An arginine stands out on this face of a bacterial YCII-related domain-containing protein. Its long, positively charged side chain belongs to a patch of helices and loops that also offers prolines, alanines, glutamates and a glycine. The binder is a 119-residue nanobody.

The target sequence: MAAVSGHPPDITKEIRMRCMAIIKASPESEAGILPSERQLTAMGAFNQELLNAGVLLGGEGLHPSARGLRLQLDAHGSRVTSGPFAATGELIAGFWLLQVNTLDDAVAWLKRMPNPDNAPIEIELRPVFEAEDFGTAFTAEARALEDALRQQLAH

The starting nanobody: EVQLVESGGGVVQPGGSLRLSCAASGSFLSINGAAWYRQAPGKQRELVALITAAGETSSADSVKGRFTISRVNAKDTVYLQMNSLRPEDTALYYCYMFLKISGDYAQYWGQGTLVTVSS

Backbone model:
């Protein structure tokens, strides 16, 4: 009988993924209404919790779409359209980039988000592409460039 | 300088109606959002209704179906139609506008107009 090496390799390892949590715009945010001091303070403390847990990779709030632009590129050139844009619930008011094990873990963290103003808030969670998700179209040279860029941005 | 002037407040019996007006004057390019807030004595100011730059409207649950915000851009004026008024609607009503001013943006508040609902 062939000898089995000592302990089997430890195949239990943490599966890590990145997730973008997209805060959808609201009628309030699109009307230019600012969050309260209480909301901003509570969100700052929550972001500190995410950071301390190693979950927060980045995040920002965004101005209303009235202050934004859309750039469309096609075979004939480009077009710039100024805001405001319709379909408020499809617009973005902010985001987090999170490091989690699963999408459900991200949901669990975001359920802890403070909402002292009791405003309706919708957050869309989307897994972020990693290099292995692109298959052979993502060449070794392209992967190496992307890895180098990400290393520079992280420092 | 920009000024917001509210009008249309007053005393009305329960079940009555009022229409509040908020006119913007001064140097600005466009109204990019507007809202009505109210504050009863000893209470926090609360959002009543809003209209976005795109023209979408929203109102608080406590007034939904009774109050309607609207905007007439040609007059630089925002309205609040208040129907089926109740004693708990008694408050000082404030106009809020989000205005574009020569490549910048700013929030403005009116001084308020009093609505009293009593017999």
């Amino acid at each position: 009988m062939a000898a089995v090496s000592g302990h089997p390799p430890d195949i239990t390892k943490e599966i890590r993924m990145r997730c973008m949590a997209i805060i959808k715009a609201s009628p309030e945010s699109e009307a230019g209404i600012l969050p309260s001091e209480r909301q901003l303070t509570a969100m700052g403390a929550f972001n500190q919790e995410l950071l301390n847990a190693g979950v927060l990779l980045g995040g920002e709030g965004l101005h209303p779409s009235a202050r934004g632009l859309r750039l469309q590129l096609d075979a004939h050139g480009s077009r710039v359209t100024s805001g405001p844009f319709a379909a408020t619930g499809e617009l973005i008011a902010g985001f987090w980039l999170l490091q989690v094990n699963t999408l459900d873990d991200a949901v669990a963290w975001l359920k802890r988000m403070p909402n002292p103003d009791n405003a309706p808030i919708e957050i869309e969670l989307r897994p972020v592409f990693e290099a292995e998700d692109f298959g052979t179209a993502f060449t070794a040279e392209a992967r190496a460039l992307e890895d180098a860029l990400r290393q520079q941005l992280a420092h | 300088e920009v000024q917001l002037v509210e009008s249309g407040g007053g005393v009305v019996q329960p079940g009555g109606s009022l229409r509040l007006s908020c006119a913007a004057s001064g140097s600005f390019l466009s109204i990019n959002g507007a809202a009505w807030y109210r504050q009863a004595p000893g209470k926090q100011r609360e959002l009543v209704a809003l209209i976005t730059a795109a023209g979408e409207t929203s109102s608080a649950d406590s007034v939904k179906g009774r109050f309607t915000i609207s905007r007439v851009n040609a007059k630089d004026t925002v309205y609040l139609q208040m129907n089926s008024l109740r004693p708990e609607d008694t408050a000082l009503y404030y106009c809020y506008m989000f205005l574009k001013i020569s490549g910048d943006y700013a929030q403005y508040w009116g001084q308020g107009t009093l609505v009293t609902v009593s017999s």

Every structure here is computed, and each verdict on binding comes from assessing those models, with nothing measured. Residues are numbered sequentially along each chain, not by an antibody scheme. Substitutions are always in the binder, and each mutant is built from and compared with the incumbent, the best design so far.

What does S58D do to the binder's CDR2, where Ser58 rests against the target's Pro27?

Prediction: The mutant binds worse and has no reliable pose. Aspartate adds a charge beside a nonpolar ring, but the contacts do not establish that as the cause.

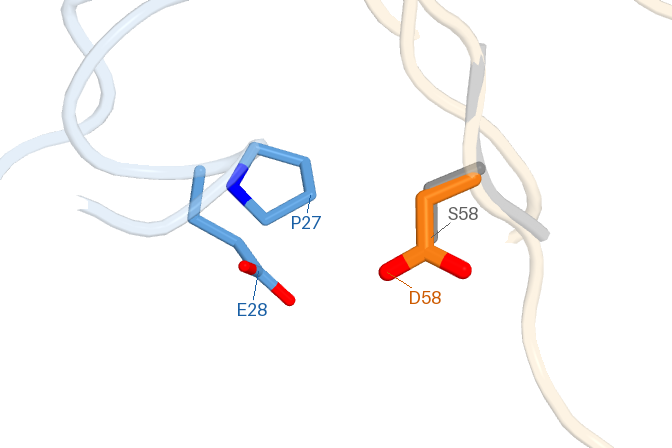
S58D near the target's Pro27 and Glu28, with the old side chain gray, the new one orange and target residues blue. Here and below, any dashes link polar atoms that lie close in one sampled model; the description keeps to bonds found in a majority of the models.

How do L50Y, F98Y and Y105F fare together? The binder's Leu50 lies on the target's Pro27 and Glu28, and Phe98 covers its Ala31, Gly32 and Pro64. Tyr105, in CDR3 like Phe98, leans on target Arg67 and hydrogen-bonds to the Ala66 backbone.

Prediction: Binding weakens, and the placement becomes uncertain. Extra bulk at 50 or the missing hydroxyl at 105 could be responsible, though the three substitutions cannot be separated.

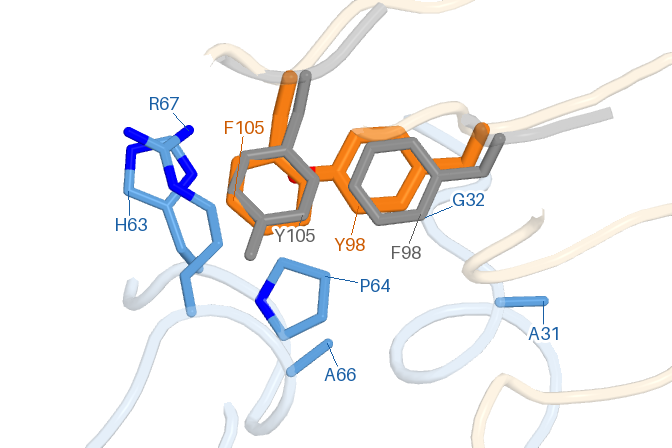
F98Y and Y105F with target Ala31, Gly32, Pro64, Ala66 and Arg67.

What about the larger rings of I51W, T52F and Y105W? In CDR2, Ile51 grazes target Ala31 and Thr52 sits against target Pro27 and Glu30, while Tyr105 meets target Ala66 and Arg67.

Prediction: This combination binds worse, with no dependable docking. Neighboring aromatics may crowd CDR2 against the target's helix.

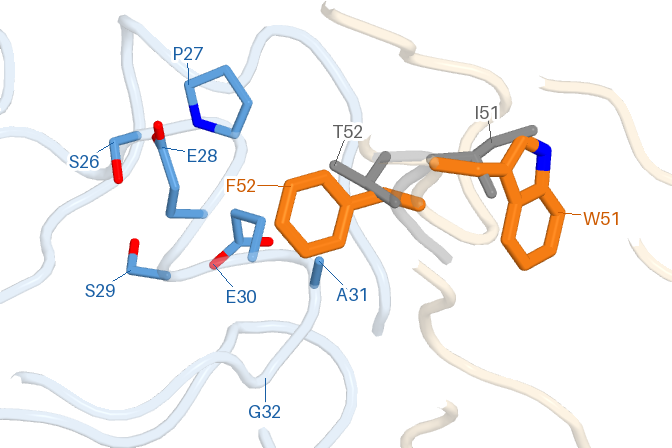
T52F and I51W beside the target stretch from Ser26 to Gly32.

Does N32Q matter? It lengthens a CDR1 amide that touches the target's Ala66.

Prediction: The mutant binds better and becomes the incumbent. Gln32 still meets Ala66, and the changes appear elsewhere: binder Thr52 reaches target Ala31, binder Ala54 reaches target Pro84, and binder Gln107 reaches target Leu34. The binder's Glu56 gives up a hydrogen bond to the backbone of target Thr88. The longer side chain may let the whole nanobody settle a little differently.

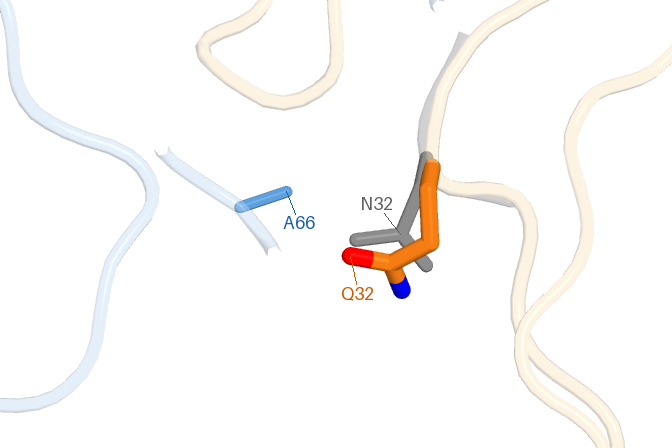
N32Q next to the target's Ala66.

What follows from A34L and Y105D? Ala34 in CDR1 only brushes target Ala31, and Tyr105 lies against target Arg67.

Prediction: Binding is far worse, and the model finds no convincing arrangement. Aspartate might seem a natural partner for arginine, but it lacks the ring's reach and flat surface. Leucine may also be too large for position 34.

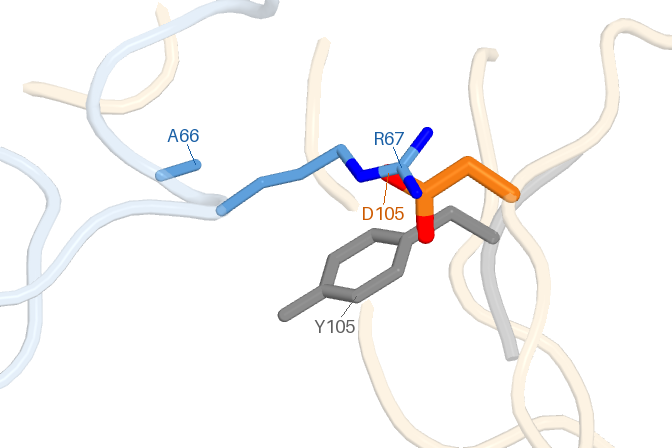
Y105D with the target's Ala66 and Arg67.

How does Q107R play out in CDR3, where Gln107 hydrogen-bonds to the backbone of target Gly32 and touches target Leu34?

Prediction: Arginine makes for worse binding and an unsettled pose. It can donate hydrogen bonds too, but its length and charge probably suit this uncharged loop less well than a neutral amide does.

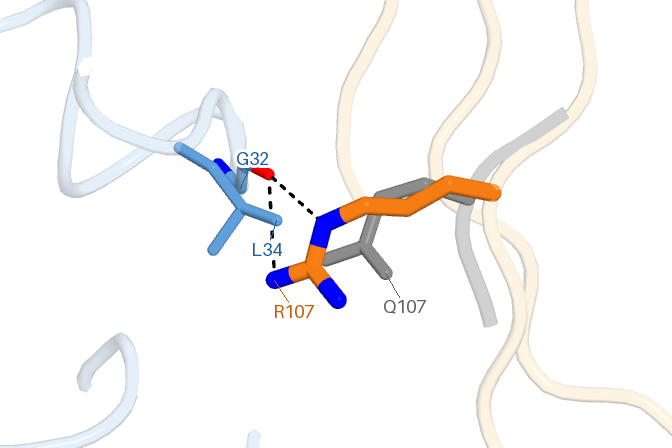
Q107R beside target Gly32 and Leu34.

What happens with T52Y, S58G and F98L? Thr52 contacts the target's Pro27, Glu30 and Ala31, Ser58 its Pro27, and Phe98 its Ala31, Gly32, Pro64 and Arg67.

Prediction: The mutant binds far worse, without a trustworthy pose. It puts a ring where a compact residue fitted, removes a side chain, and takes away a broadly packed ring, any of which could hurt.

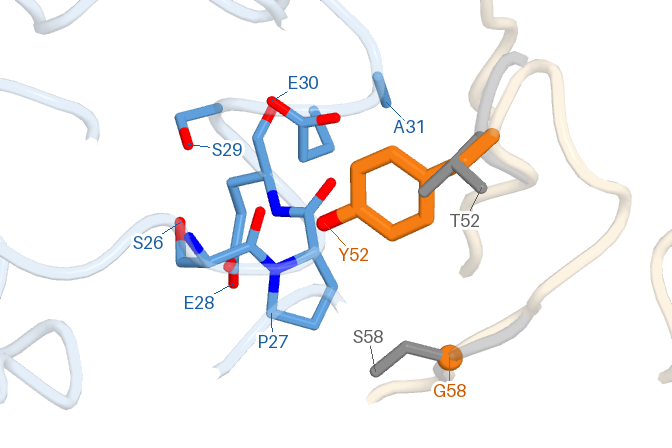
T52Y and S58G along the target's Ser26 to Ala31.

Where do A35Y and E56R lead? The binder's Ala35 barely reaches target Ile33, and Glu56 in CDR2 hydrogen-bonds to target Thr88.

Prediction: They lead to much worse binding and no clear placement. Tyrosine may not fit the alanine's space, and arginine cannot accept a hydrogen bond as glutamate does.

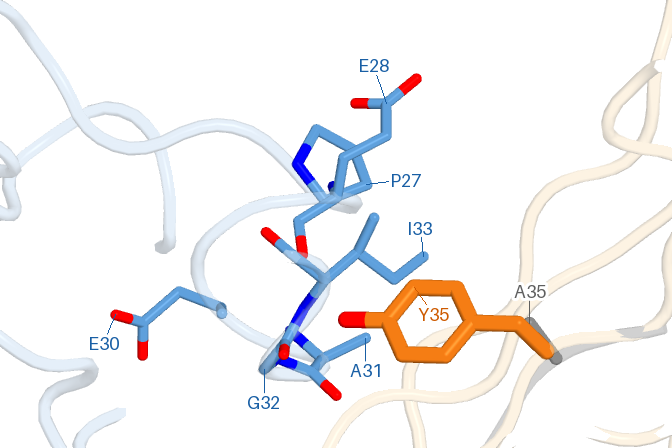
A35Y with target Pro27, Glu28, Ala31, Gly32 and Ile33.

What is the effect of G33R, at a CDR1 glycine that skims the target's Ala31?

Prediction: This substitution alone makes binding far worse and leaves the pose unresolved. The slight contact probably conceals a tight space, or a backbone shape that favors glycine.

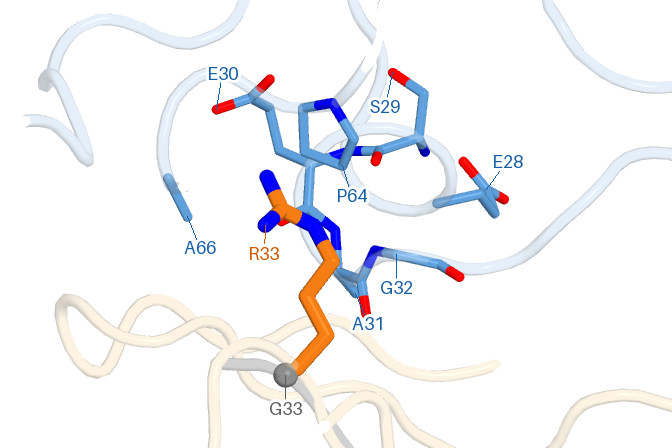
G33R near target Glu28 to Gly32, Pro64 and Ala66.

How does the set T57R, S58E and F98Y compare? Thr57 has no consistent target contact, Ser58 touches target Pro27, and Phe98 spans target Ala31, Gly32, Pro64 and Arg67.

Prediction: Binding improves, and all three substitutions pass into the new incumbent. Tyr98 keeps the packing on Ala31, Gly32 and Pro64 and now hydrogen-bonds to Arg67. Glu58 stays on Pro27, while Arg57 makes no lasting contact. The added hydroxyl is an appealing explanation, but it is not tested alone, and the earlier mutant containing it fared worse.

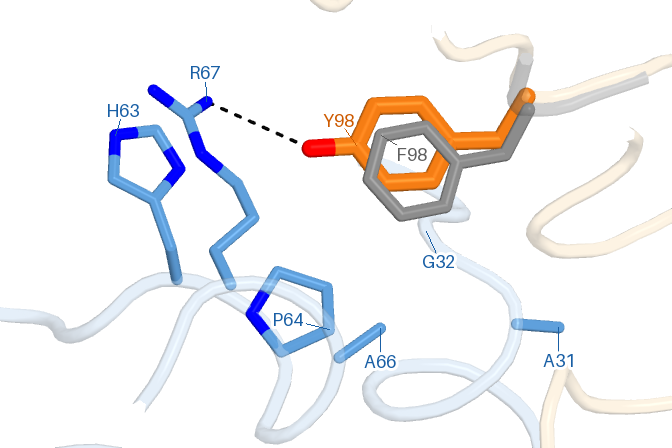
F98Y among the target's Ala31, Gly32, His63, Pro64, Ala66 and Arg67.

What comes of E58D with Y96F? Glu58 rests on target Pro27, while Tyr96 in CDR3 packs against target Gly32 and Ile33 and hydrogen-bonds to the Gly32 backbone.

Prediction: The pair binds better and is carried forward. Phe96 retains the packing without the hydrogen bond, suggesting that the ring is what counts beside the hydrophobic Ile33. Asp58 still touches Pro27. Aspartate did worse at this position in the starting design, so either its effect depends on context or Phe96 outweighs it.

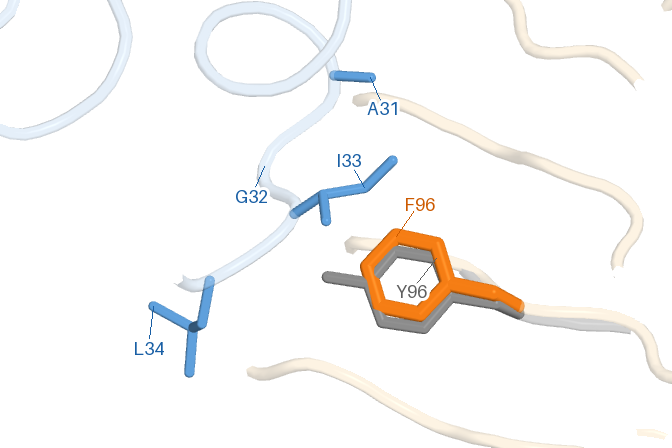
Y96F with target Ala31, Gly32, Ile33 and Leu34.

And A35I, Y98L and Y105N? Ala35 lies at the edge of target Ile33. Tyr98 covers target Ala31, Gly32 and Pro64 and hydrogen-bonds to target Arg67, which Tyr105 also touches.

Prediction: Far worse binding results, with no stable placement. Both rings around Arg67 are gone, and the branched isoleucine may add crowding.

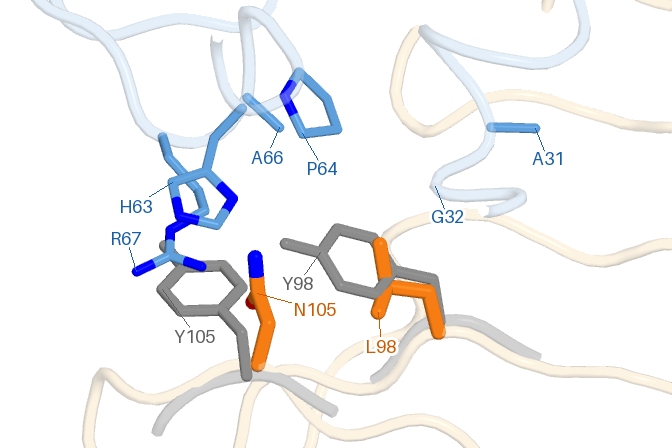
Y98L and Y105N near target Ala31, Gly32, Pro64 and Arg67.

What changes with L50M, where the binder's Leu50 packs against target Pro27 and Glu28?

Prediction: The mutant binds worse. Met50 touches the same residues, so the contacts do not explain the drop. Perhaps branched leucine fits more snugly than flexible methionine.

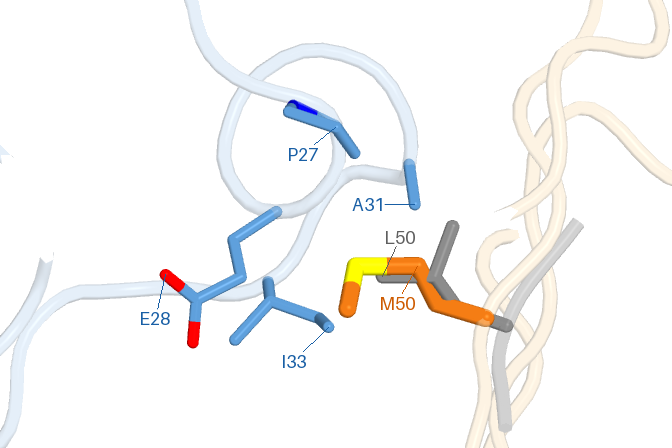
L50M with the target's Pro27, Glu28, Ala31 and Ile33.

How does the binder take G33S and F96M? Its Gly33 just meets target Ala31, and its Phe96 lies over target Gly32 and Ile33.

Prediction: Binding falls sharply, and no credible pose emerges. Even serine may be too much at 33, or methionine may be a poor stand-in for a flat ring.

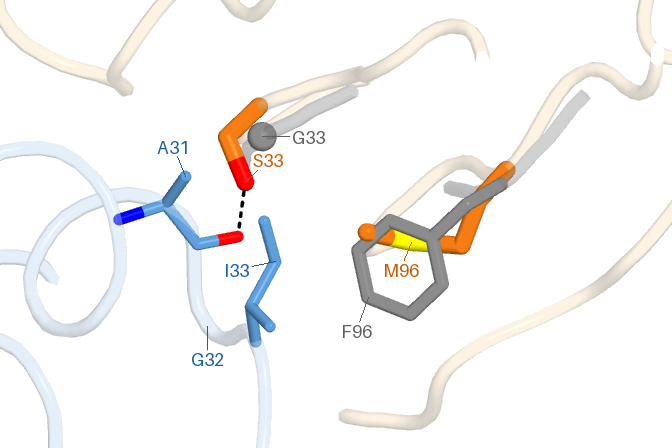
F96M and G33S beside target Ala31, Gly32 and Ile33.

What if A35M, T52F and Q107L make the binder more hydrophobic? Ala35 grazes target Ile33, and Thr52 contacts target Pro27, Glu30 and Ala31. Gln107 touches target Leu34 and hydrogen-bonds to the target's Gly32 backbone.

Prediction: The mutant binds far worse, its position in doubt. Leucine cannot make the glutamine's hydrogen bond, and the other substitutions enlarge side chains that may have little room.

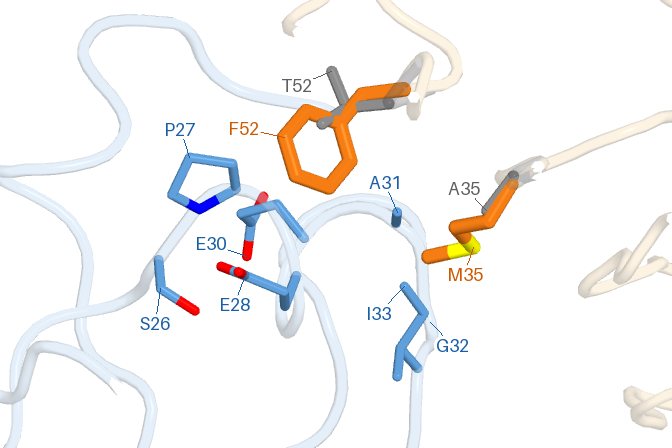
T52F and A35M near target Pro27, Glu30, Ala31 and Ile33.

What is the result of Q32G and D58S? In the incumbent, Gln32 lightly touches the target's Glu30, Ala31 and Ala66, and Asp58 sits on its Pro27.

Prediction: Binding is worse. Binder Gly32 loses Ala66 but still brushes Glu30 and Ala31, and Ser58 keeps Pro27. The binder's Asp104 gains a salt bridge to target Arg67, while Tyr98 loses its hydrogen bond to that arginine. A new charge pair evidently does not guarantee a better interface.

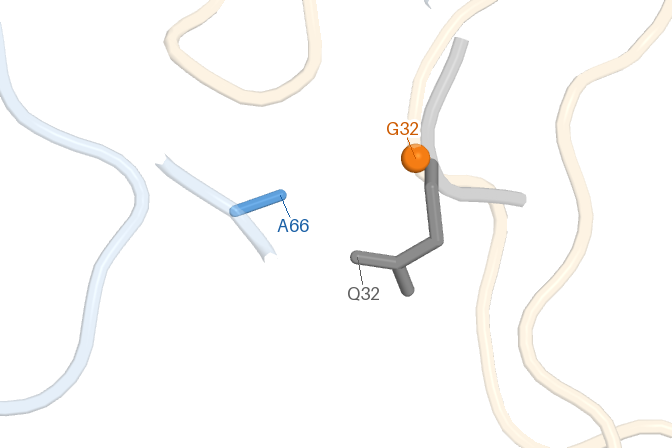
Q32G next to target Ala66.

How do I51L, E56V and Y98N turn out? Ile51 skims target Ala31, and Glu56 hydrogen-bonds to target Thr88. Tyr98 packs on target Ala31, Gly32 and Pro64 and hydrogen-bonds to target Arg67.

Prediction: This mutant binds far worse. Leu51 keeps the light contact, but Val56 only brushes target Ala86 and Thr88, and Asn98 holds on to Gly32 alone. The lost ring packing and hydrogen bonds probably account for the decline.

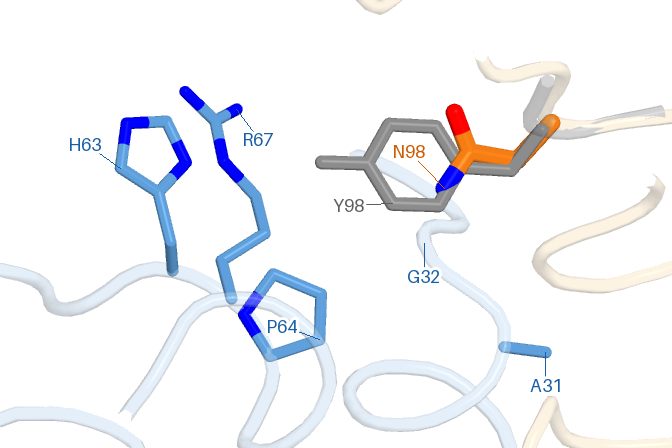
Y98N with target Ala31, Gly32, His63, Pro64 and Arg67.

What do G33S, A34K and L50K bring? The binder's Gly33 and Ala34 both graze target Ala31, and Leu50 lies on target Pro27 and Glu28.

Prediction: They bring much worse binding and no well-defined complex. Lysine could in principle pair with Glu28, but any such benefit seems outweighed by crowding in CDR1 or the loss of leucine's packing.

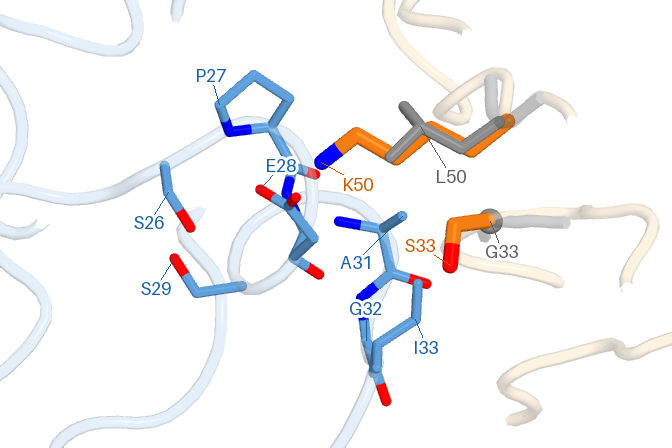
L50K and G33S along the target's Ser26 to Ser29 and Ala31 to Ile33.

The best design overall carries N32Q, T57R, S58D, Y96F and F98Y. It is predicted to bind far better than the starting nanobody, with moderate confidence in the modelled interface.

Its sequence: EVQLVESGGGVVQPGGSLRLSCAASGSFLSIQGAAWYRQAPGKQRELVALITAAGERDSADSVKGRFTISRVNAKDTVYLQMNSLRPEDTALYYCFMYLKISGDYAQYWGQGTLVTVSS

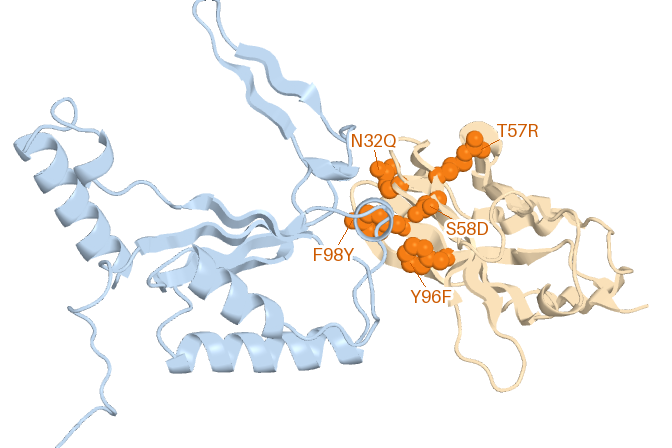
The final complex, with the target pale blue, the binder pale orange and the side chains that differ from the start as orange spheres.

For this target, the predictions favor aromatic rings in CDR3: phenylalanine at 96 over target Gly32 and Ile33, tyrosine at 98 across target Ala31, Gly32 and Pro64 with a hydrogen bond to Arg67, and tyrosine at 105 against that same arginine. They favor glutamine at 107 for the target's Gly32 backbone and Leu34, and glutamine over asparagine at binder position 32.

Around the target's Pro27, the preferred design has leucine at 50, compact threonine at 52 and aspartate at 58, though the evidence for aspartate is mixed. Framework Leu47 rests on target Glu28, the binder's Ala53 and Ala54 meet target Pro84, and its Glu56 hydrogen-bonds to target Thr88.

The predictions argue against enlarging the binder's Gly33, Ala34 and Ala35, putting a ring at 52, or removing the rings at 96, 98 and 105. Apart from G33R, those warnings rest on combined substitutions, so they are less certain for any one position.